# Antibody replacements against a Streptomyces cupin

The target is a cupin type-2 domain-containing protein from Streptomyces, possibly just one domain of it. The antibody site consists mostly of loops, with a few strand residues.

Target sequence: MGGQQATVRTAGARKPSAPAGRKIVIPPGGCTGWHYHRVRLDAVVLAGTLTRVLHDGTIAVHRAGTAFVEPAGIRHLHLGHNLGSEPVVLHVTPALPPGTPFSIPAPAPHGVTPAVCREHAGEPVPPG

Starting antibody Fv: VH: QVQLVQSGAEVKKPGASVKVSCKGSGYTFAESWMHWVRQAPGQRLEWIGEIYPSTGHTKYNQKFKGRVTLTVDISASTAYMELSSLRSEDTAVYYCARMGLDLDYNYLDIWGQGTLVTVSS VL: DVVMTQSPLSLPVTPGEPASISCRSSQSLLYIPGNSLLNWYLQKPGQSPQLLIYGVSNRDSGVPDRFSGSGSGTDFTLKISRVEAEDVGVYYCMQTRYFPYTFGQGTKVEIK

Predicted starting complex, target first:
């Protein structure tokens, strides 16, 4: 048998009613680019400090151990930036059905100064 | 049975202010953008601004240059538009309208019945 | 501001016949591939505007399938395949790509 740690498939896993999440890692200096989501997301910062730029240019800073909500839709564009020296790690719920894009890239909001952002940042880590 | 019900018609003198209310029902008021649009007699529709109730974030048409203020009372599911320093050209029907449910797009799917504001000396 | 130009401004129609309304924008309304932020409204006499079409071609719930929208970029068209008496009113296009959001002049559709 062998204590397969394979994300321990709960014995008799009877459809946990809670939605599954996914992990996002943003390396130091990286960013997600401007995007929106088709569903509301709840996020927890597991490590690092995330700086978010919202659709109106507002800056929000989230340290490890804190949580935040990302409302859905093209009216809630945002960008995540790791201005620190450690990786930012987020746990985001719910996970989306297979084939559903996690985020939809979009141009910076009208009237907001574009942030300098490198494309390598925020690459989604496939959910485990 | 989504509804937006606005306050009644108003008559104002130039230089006064007006505050129009818009009560929403049948949907989650706090999580839908609310817009304001007006129509002067015989004119096209004109967008005034928008507010996201749960955060209070607003965006205004600069044509109104600080004369308009959008607010909400979430506990009453009511949005307000206040327009100050009224002029005769502000005579119009004022509408509230909410953002539609398809979140890949930006559009107004439900409109209030309109509030006539008449500005006359 | 993005200027929205409709033509014709007046459109007398015979019931049962097709009608077509053009809307042009002074800037491209393309937001992301396949998504132009252009909407159509009908204001019947004495009523509030009502949504017909959003995002160029998506009919709102309850809108008859005789209404269809097409176009992309700067040129858009609303078509009514068979005009009915209840279709009279002023039709407006609206762009929501650029701030401030703007409407066309309106196209008055009436029975001749």
């Amino acid at each position: 048998m062998g204590g397969q740690q394979a994300t321990v498939r709960t014995a008799g896993a009877r459809k946990p009613s809670a939605p599954a999440g996914r992990k996002i890692v943003i390396p130091p200096g990286g960013c997600t680019g401007w995007h929106y989501h088709r569903v509301r997301l709840d996020a927890v910062v597991l490590a690092g400090t995330l700086t978010r730029v919202l659709h109106d240019g507002t800056i929000a800073v989230h340290r490890a151990g804190t949580a935040f909500v990302e409302p859905a839709g093209i009216r809630h564009l945002h960008l995540g930036h790791n201005l620190g020296s450690e990786p930012v790690v987020l746990h985001v719920t719910p996970a989306l059905p297979p084939g559903t894009p996690f985020s939809i890239p979009a141009p910076a909001p009208h009237g907001v100064t574009p942030a300098v952002c490198r494309e390598h940042a925020g690459e989604p880590v496939p959910p485990g | 049975q989504v509804q937006l019900v606005q306050s009644g018609a108003e008559v104002k003198k130039p230089g006064a202010s007006v505050k129009v209310s818009c009560k929403g029902s049948g949907y989650t008021f706090a999580e839908s953008w609310m817009h304001w649009v007006r129509q002067a007699p015989g004119q096209r529709l004109e967008w005034i601004g928008e507010i996201y109730p749960s955060t209070g974030h607003t965006k205004y048409n600069q044509k109104f240059k600080g004369r308009v203020t959008l607010t909400v009372d979430i506990s009453a599911s009511t949005a307000y538009m206040e327009l100050s320093s009224l002029r005769s050209e502000d005579t119009a029907v004022y509408y509230c309208a909410r953002m539609g449910l398809d979140l890949d797009y930006n559009y107004l799917d439900i409109w209030g019945q309109g509030t006539l504001v008449t500005v006359s000396s | 501001d993005v200027v929205m130009t409709q033509s014709p401004l007046s459109l007398p129609v015979t019931p049962g016949e097709p009608a077509s309304i053009s809307c042009r924008s002074s800037q491209s309304l393309l937001y992301i591939p396949g998504n132009s932020l252009l909407n159509w409204y009908l204001q019947k006499p004495g009523q509030s505007p009502q949504l017909l079409i959003y995002g160029v071609s998506n009919r709102d719930s309850g809108v008859p399938d005789r209404f269809s929208g097409s176009g992309s970029g700067t040129d858009f068209t609303l078509k009514i395949s068979r005009v009915e008496a209840e279709d009279v009113g002023v039709y407006y296009c609206m762009q929501t790509r650029y701030f401030p959001y703007t409407f066309g002049q309106g196209t008055k559709v009436e029975i001749k």

Numbering runs sequentially along each chain and follows no antibody scheme. All structures and binding outcomes here are computed predictions, not measurements.

In the starting design, the heavy chain meets target Tyr36, Arg38, His55 and the loop from Ala72 to His76. The light chain shares that loop and reaches target Ala106, Pro107 and His110. Each variant is made from the best design so far and compared with it.

## Heavy-chain W33S

Q: Heavy-chain Trp33, in CDR-H1, lies against target His55, Arg75 and His76 and hydrogen-bonds to His76. What does serine do here?

A: The variant ranks lower and has no reliable pose. Serine is probably too small to replace the broad indole ring.

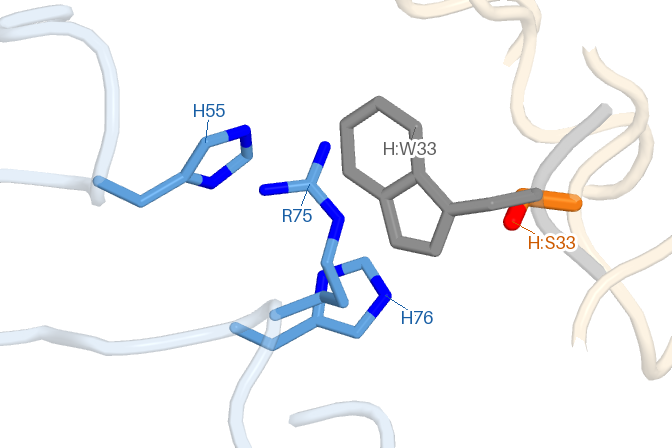
Heavy-chain W33S, with the old side chain gray, the new one orange, and target His55, Arg75 and His76 blue. Each close-up shows one of several predicted models, with close polar atoms joined by dashes; only those that persist from model to model count as bonds in the text.

## Heavy-chain Y105N

Q: Heavy-chain Tyr105, in CDR-H3, only grazes target Ile74. How does asparagine compare?

A: It is predicted to be harmful, and the antibody cannot be placed with confidence. So faint a contact hardly explains this, though a ring here may support the loop's shape.

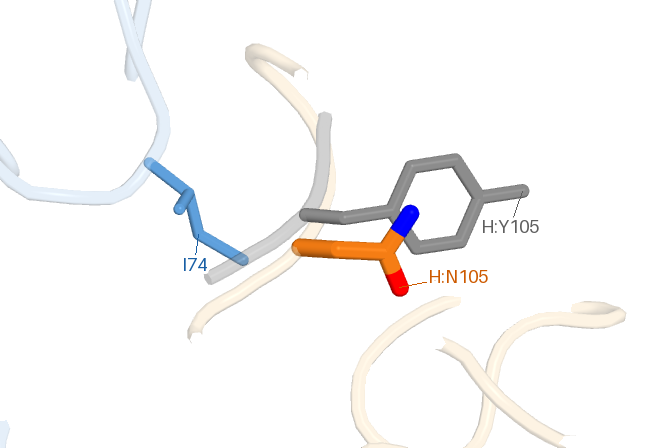
Heavy-chain Y105N beside target Ile74.

## Heavy-chain K59T

Q: Heavy-chain Lys59, in CDR-H2, has no consistent contact with the target. What happens with threonine?

A: The ranking is about the same, so lysine stays. Threonine just brushes target His55, suggesting that neither side chain contributes much.

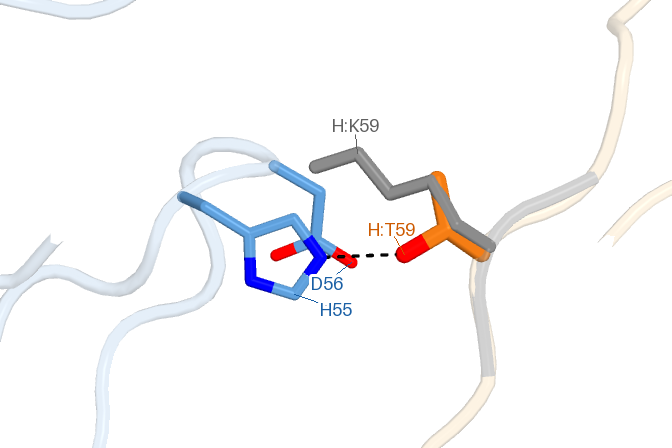
Heavy-chain K59T near target His55 and Asp56, with the old binder laid onto the new pose.

## Light-chain Y31F

Q: Light-chain Tyr31, in CDR-L1, rests on target Ile74, Ala106 and Pro107. What follows when phenylalanine removes its hydroxyl?

A: The modelled interface improves, and Y31F is carried forward. The ring now meets target His55, Ile74, Leu77 and Pro109, and the residue forms a backbone-to-backbone hydrogen bond with target His110. Heavy-chain Asn106 loses contact with target Ile74. This largely nonpolar patch probably suits a ring with no polar tip to bury.

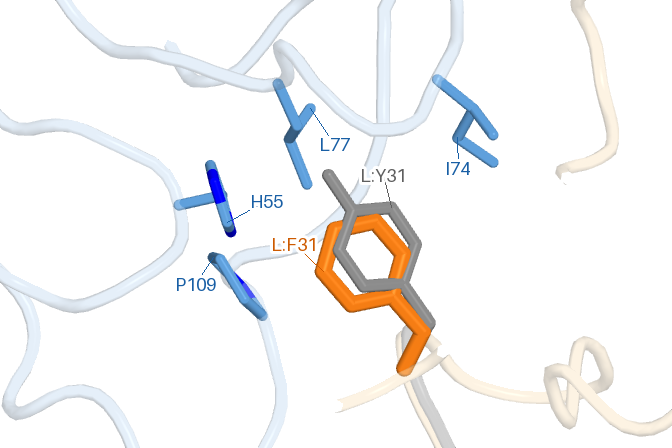
Light-chain Y31F among target His55, Ile74, Leu77 and Pro109, with the old binder laid onto the new pose.

## Light-chain F31K

Q: Light-chain Phe31 sits against target His55, Ile74, Leu77 and Pro109. How does lysine fare there?

A: This variant is a far poorer predicted binder, with no dependable pose. The likely cost is trading a flat ring for a flexible, charged chain among hydrophobic neighbours.

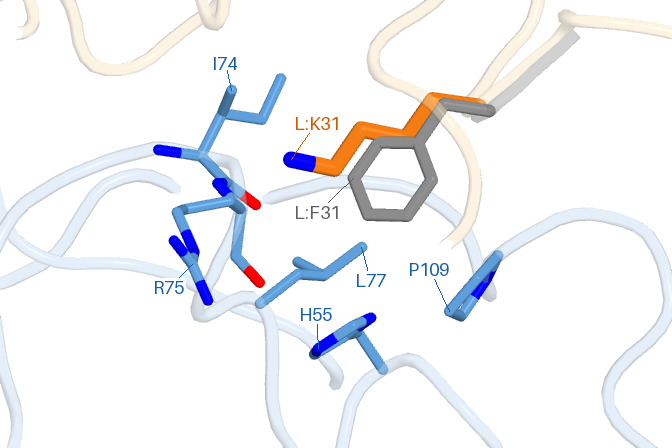
Light-chain F31K, laid onto the earlier pose, with target His55, Ile74, Arg75, Leu77 and Pro109.

## Heavy-chain D104L

Q: Heavy-chain Asp104, in CDR-H3, touches and hydrogen-bonds to target Tyr36 and forms a salt bridge with target Arg38. What is the effect of leucine?

A: The modelled interface deteriorates sharply, and the pose becomes uncertain. Leucine is similarly branched but can make neither polar interaction, so the carboxylate appears to be what matters.

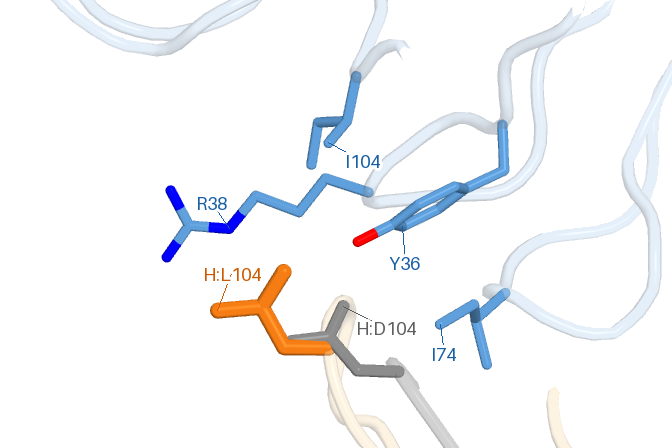
Heavy-chain D104L with target Tyr36, Arg38, Ile74 and Ile104.

## Light-chain I32F

Q: Light-chain Ile32, in CDR-L1, skims target Ile74, Leu77 and Ala106 through Pro109. Does phenylalanine change anything?

A: It is predicted to be harmless but brings no gain, and isoleucine stays. The ring grazes target Tyr36, while heavy-chain His57 gains contact and a hydrogen bond with target Asp56. The position seems too peripheral for extra bulk to count.

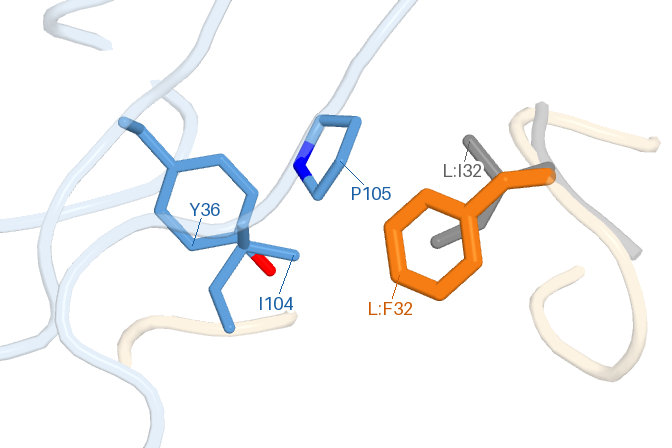
Light-chain I32F near target Tyr36, Ile104 and Pro105, with the old binder laid onto the new pose.

## Heavy-chain Y105H

Q: Heavy-chain Tyr105 still makes only glancing contact with target Ile74. What about histidine, a smaller and more polar ring?

A: The variant ranks higher and becomes the best design so far. Histidine touches target Ile74 just as lightly, so the contacts do not explain the gain.

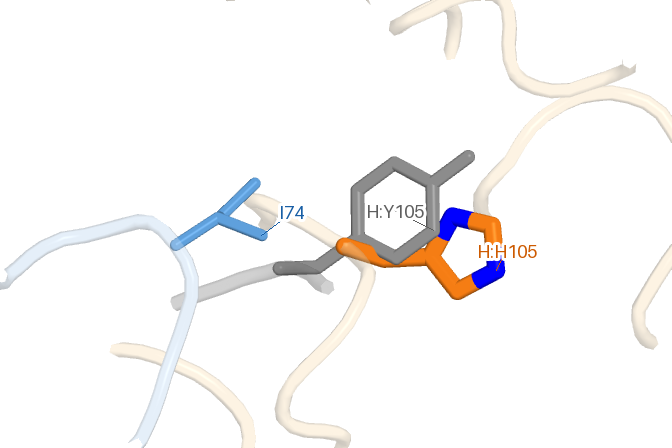
Heavy-chain Y105H beside target Ile74.

## Heavy-chain L103E

Q: Heavy-chain Leu103, in CDR-H3, lies against target Arg38, Ala72 and Gly73, and its backbone hydrogen-bonds to that of target Ile74. How does glutamate do?

A: It is predicted to be helpful and is kept. All those contacts persist. Heavy-chain Glu31 also gains a salt bridge with target Arg40, and heavy-chain Asp104 settles against target Tyr36. A negative charge plausibly suits this arginine-rich surface, even without a salt bridge of its own.

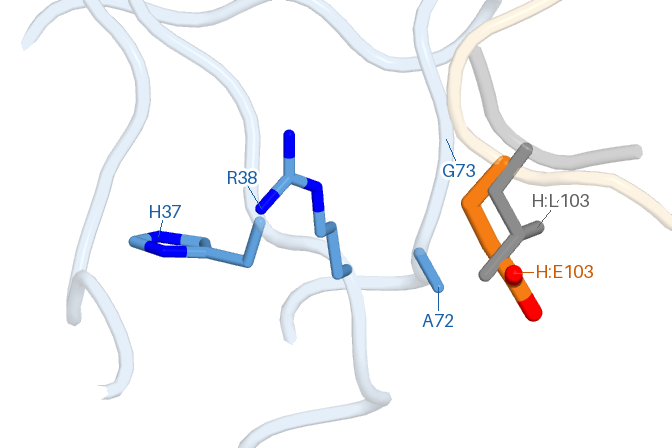
Heavy-chain L103E with target His37, Arg38, Ala72 and Gly73.

## Light-chain Y98S

Q: Light-chain Tyr98, in CDR-L3, leans on target His110. What happens when serine takes its place?

A: The variant ranks far lower. Serine still touches target His110, but light-chain Phe99 loses its backbone hydrogen bond to that residue, and heavy-chain His57 no longer rests on target His55 and Asp56. The tyrosine ring may steady the wider interface.

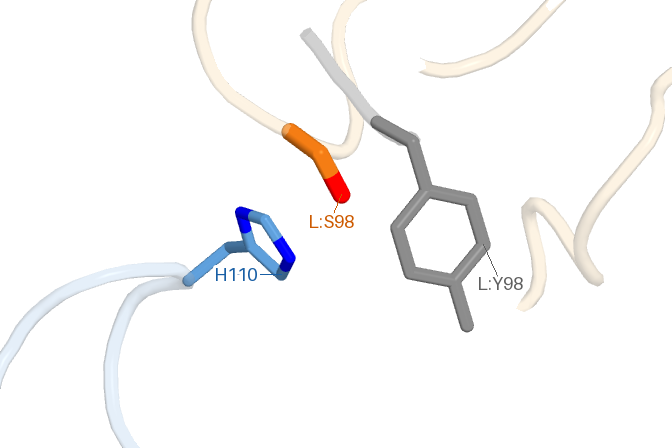
Light-chain Y98S beside target His110.

## Heavy-chain S54E

Q: Heavy-chain Ser54, in CDR-H2, makes no lasting target contact. What does glutamate do here?

A: The result is a better predicted binder, and S54E is carried forward. The glutamate forms a salt bridge with target Arg40. Heavy-chain Glu31 now also presses on that arginine and heavy-chain Tyr52 meets target Pro71, although heavy-chain His57 lets go of target Asp56. The gain probably comes from having both the reach and the charge to engage the arginine.

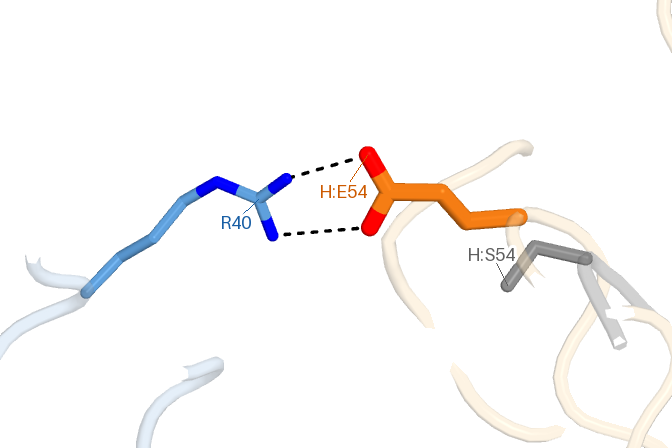
Heavy-chain S54E beside target Arg40.

## Light-chain F31I

Q: In the best design so far, light-chain Phe31 covers target Ile74, Leu77, Ala106 and Pro107. How does isoleucine compare?

A: The modelled interface deteriorates. Isoleucine reaches only target Ile74, which loses its contacts with heavy-chain Asn106 and light-chain Leu37. Being hydrophobic seems insufficient without the span of a ring.

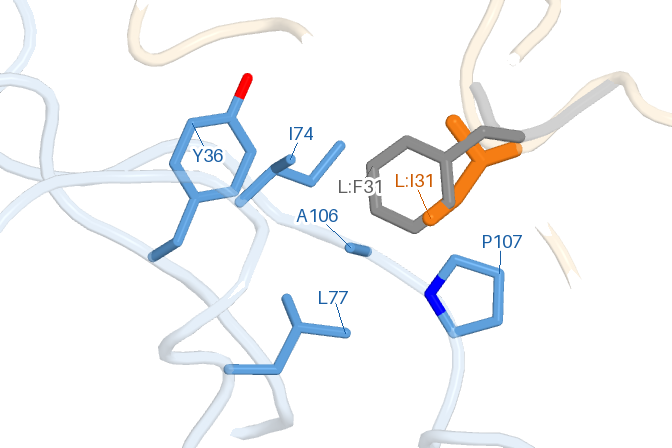
Light-chain F31I with target Tyr36, Ile74, Leu77, Ala106 and Pro107.

## Heavy-chain H105Y

Q: Heavy-chain His105 brushes target Ile74. What if it returns to tyrosine?

A: The ranking hardly moves, so histidine stays. Tyrosine makes the same faint contact. Histidine's earlier advantage may depend on the surrounding sequence, which has since changed.

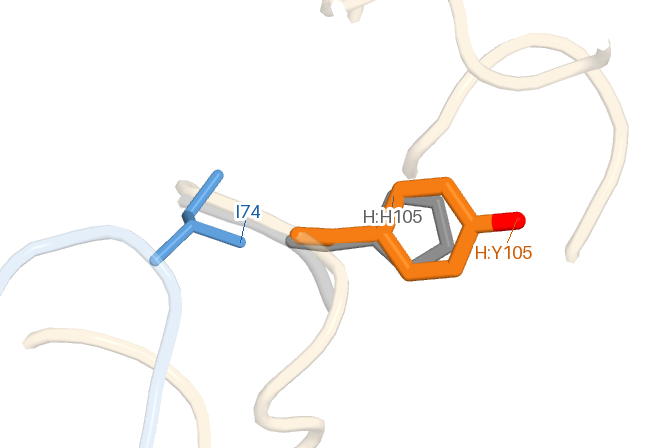
Heavy-chain H105Y beside target Ile74.

## Light-chain F99M

Q: Light-chain Phe99, in CDR-L3, rests against target His110 and makes a backbone hydrogen bond to it. How does methionine fare?

A: It is predicted to be very harmful. Methionine keeps the contact but not the hydrogen bond. Heavy-chain Glu54 loses its salt bridge to target Arg40, and heavy-chain Glu31 and Tyr52 stop pressing on target Arg40 and Pro71, respectively, though heavy-chain His57 gains contact with target Asp56. A flexible side chain may let the whole antibody shift.

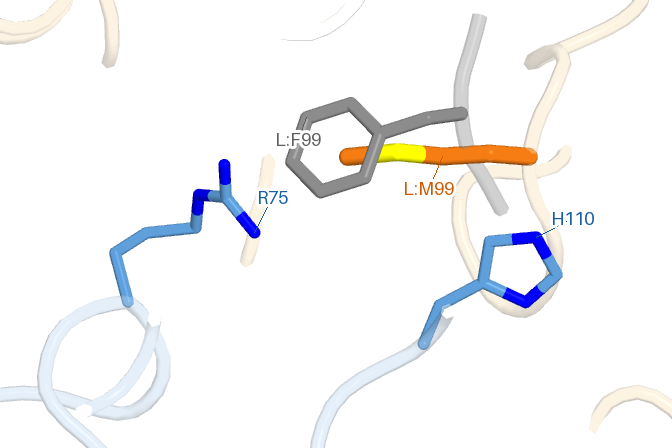
Light-chain F99M with target Arg75 and His110.

## Heavy-chain W33Y

Q: Heavy-chain Trp33 still spans target His55, Arg75 and His76, hydrogen-bonding to the last. What does tyrosine do in its place?

A: The variant is a poorer predicted binder. Tyrosine lies on target Arg75 and hydrogen-bonds to His55, but leaves His76. Heavy-chain Glu31 and Tyr52 lose target Arg40 and Pro71, respectively, while heavy-chain His57 gains a hydrogen bond to target Asp56. Together with serine, this suggests that the position favors the indole's size and hydrogen-bond geometry.

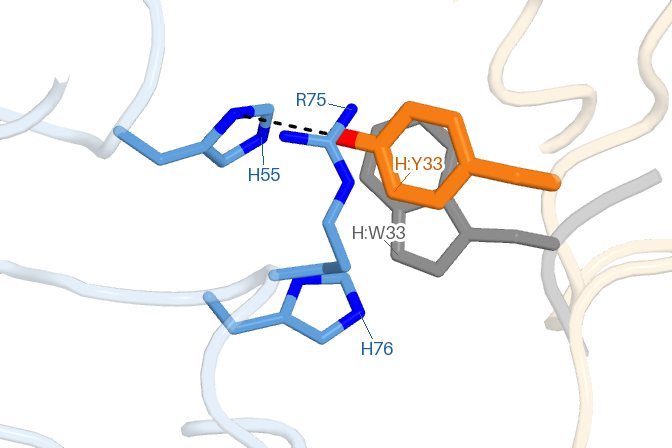
Heavy-chain W33Y with target His55, Arg75 and His76.

## Light-chain F31Y

Q: Light-chain Phe31 contacts target Ile74, Leu77, Ala106 and Pro107. What does restoring the hydroxyl do now?

A: The variant ranks far lower. Tyrosine keeps the other contacts but loses target Leu77, and light-chain Phe99 loses both its packing and its hydrogen bond with target His110. The hydroxyl probably fits this patch poorly and displaces its neighbours.

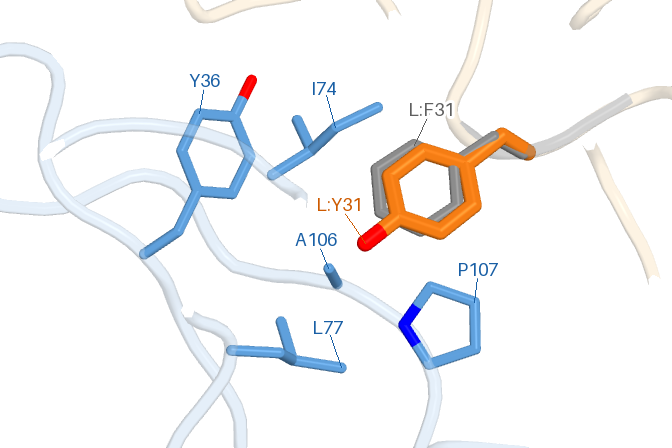
Light-chain F31Y with target Tyr36, Ile74, Leu77, Ala106 and Pro107.

## Light-chain F99L

Q: Light-chain Phe99 engages target His110 through packing and a backbone hydrogen bond. What happens with leucine?

A: The modelled interface deteriorates. Leucine keeps the hydrogen bond but loses the packing, the reverse of methionine. Of the residues tried, only phenylalanine provides both, perhaps because its rigid ring fits against the histidine.

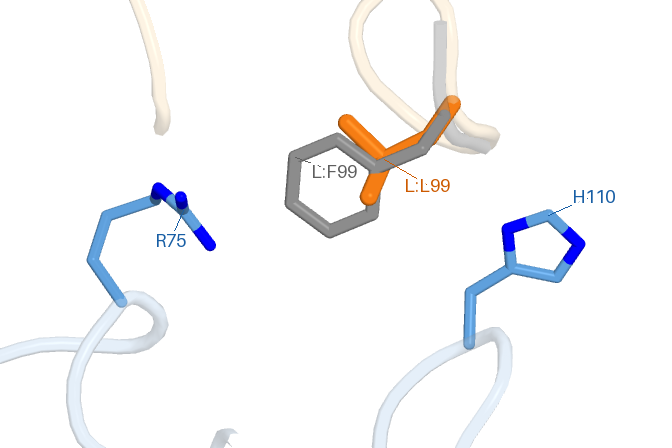
Light-chain F99L with target Arg75 and His110.

## The final design

The overall best design combines heavy-chain S54E + L103E + Y105H with light-chain Y31F. It is a far better predicted binder than the start, and its interface is modelled with confidence.

Final sequence: VH: QVQLVQSGAEVKKPGASVKVSCKGSGYTFAESWMHWVRQAPGQRLEWIGEIYPETGHTKYNQKFKGRVTLTVDISASTAYMELSSLRSEDTAVYYCARMGLDEDHNYLDIWGQGTLVTVSS VL: DVVMTQSPLSLPVTPGEPASISCRSSQSLLFIPGNSLLNWYLQKPGQSPQLLIYGVSNRDSGVPDRFSGSGSGTDFTLKISRVEAEDVGVYYCMQTRYFPYTFGQGTKVEIK

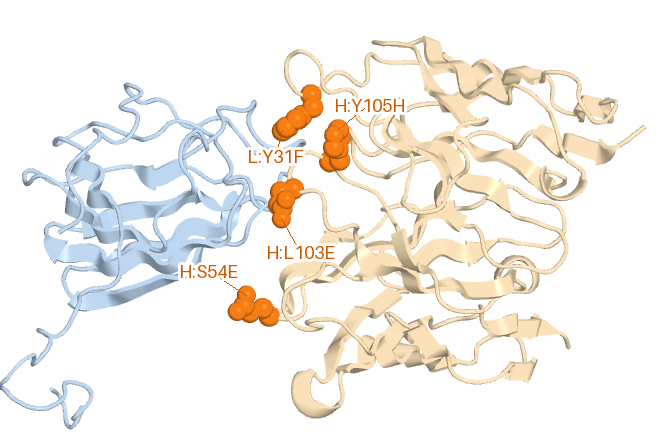
The whole final complex, with the target pale blue, the binder pale orange and the side chains that differ from the start as orange spheres.

## What this target wants from a binder

The predictions favor acidic side chains facing the target's arginines. Heavy-chain Asp104 pairs with target Arg38, with heavy-chain Glu103 alongside, and heavy-chain Glu31 and Glu54 pair with target Arg40. Heavy-chain Glu50 bridges to target Arg75, although neither it nor heavy-chain Glu31 is tested by replacement.

They also favor particular rings: heavy-chain Trp33 across target His55, Arg75 and His76, light-chain Phe31 on the nonpolar patch around target Ile74 and Leu77, and light-chain Tyr98 and Phe99 against target His110.

There is more latitude at heavy-chain position 59, which accepts lysine or threonine, and light-chain position 32, which accepts isoleucine or phenylalanine. Heavy-chain position 105 appears to need a ring, with histidine and tyrosine about level in the final design.

The predictions argue against shrinking the central aromatic residues, swapping them for aliphatic chains, making heavy-chain position 104 nonpolar, or placing a hydroxyl or positive charge at light-chain position 31.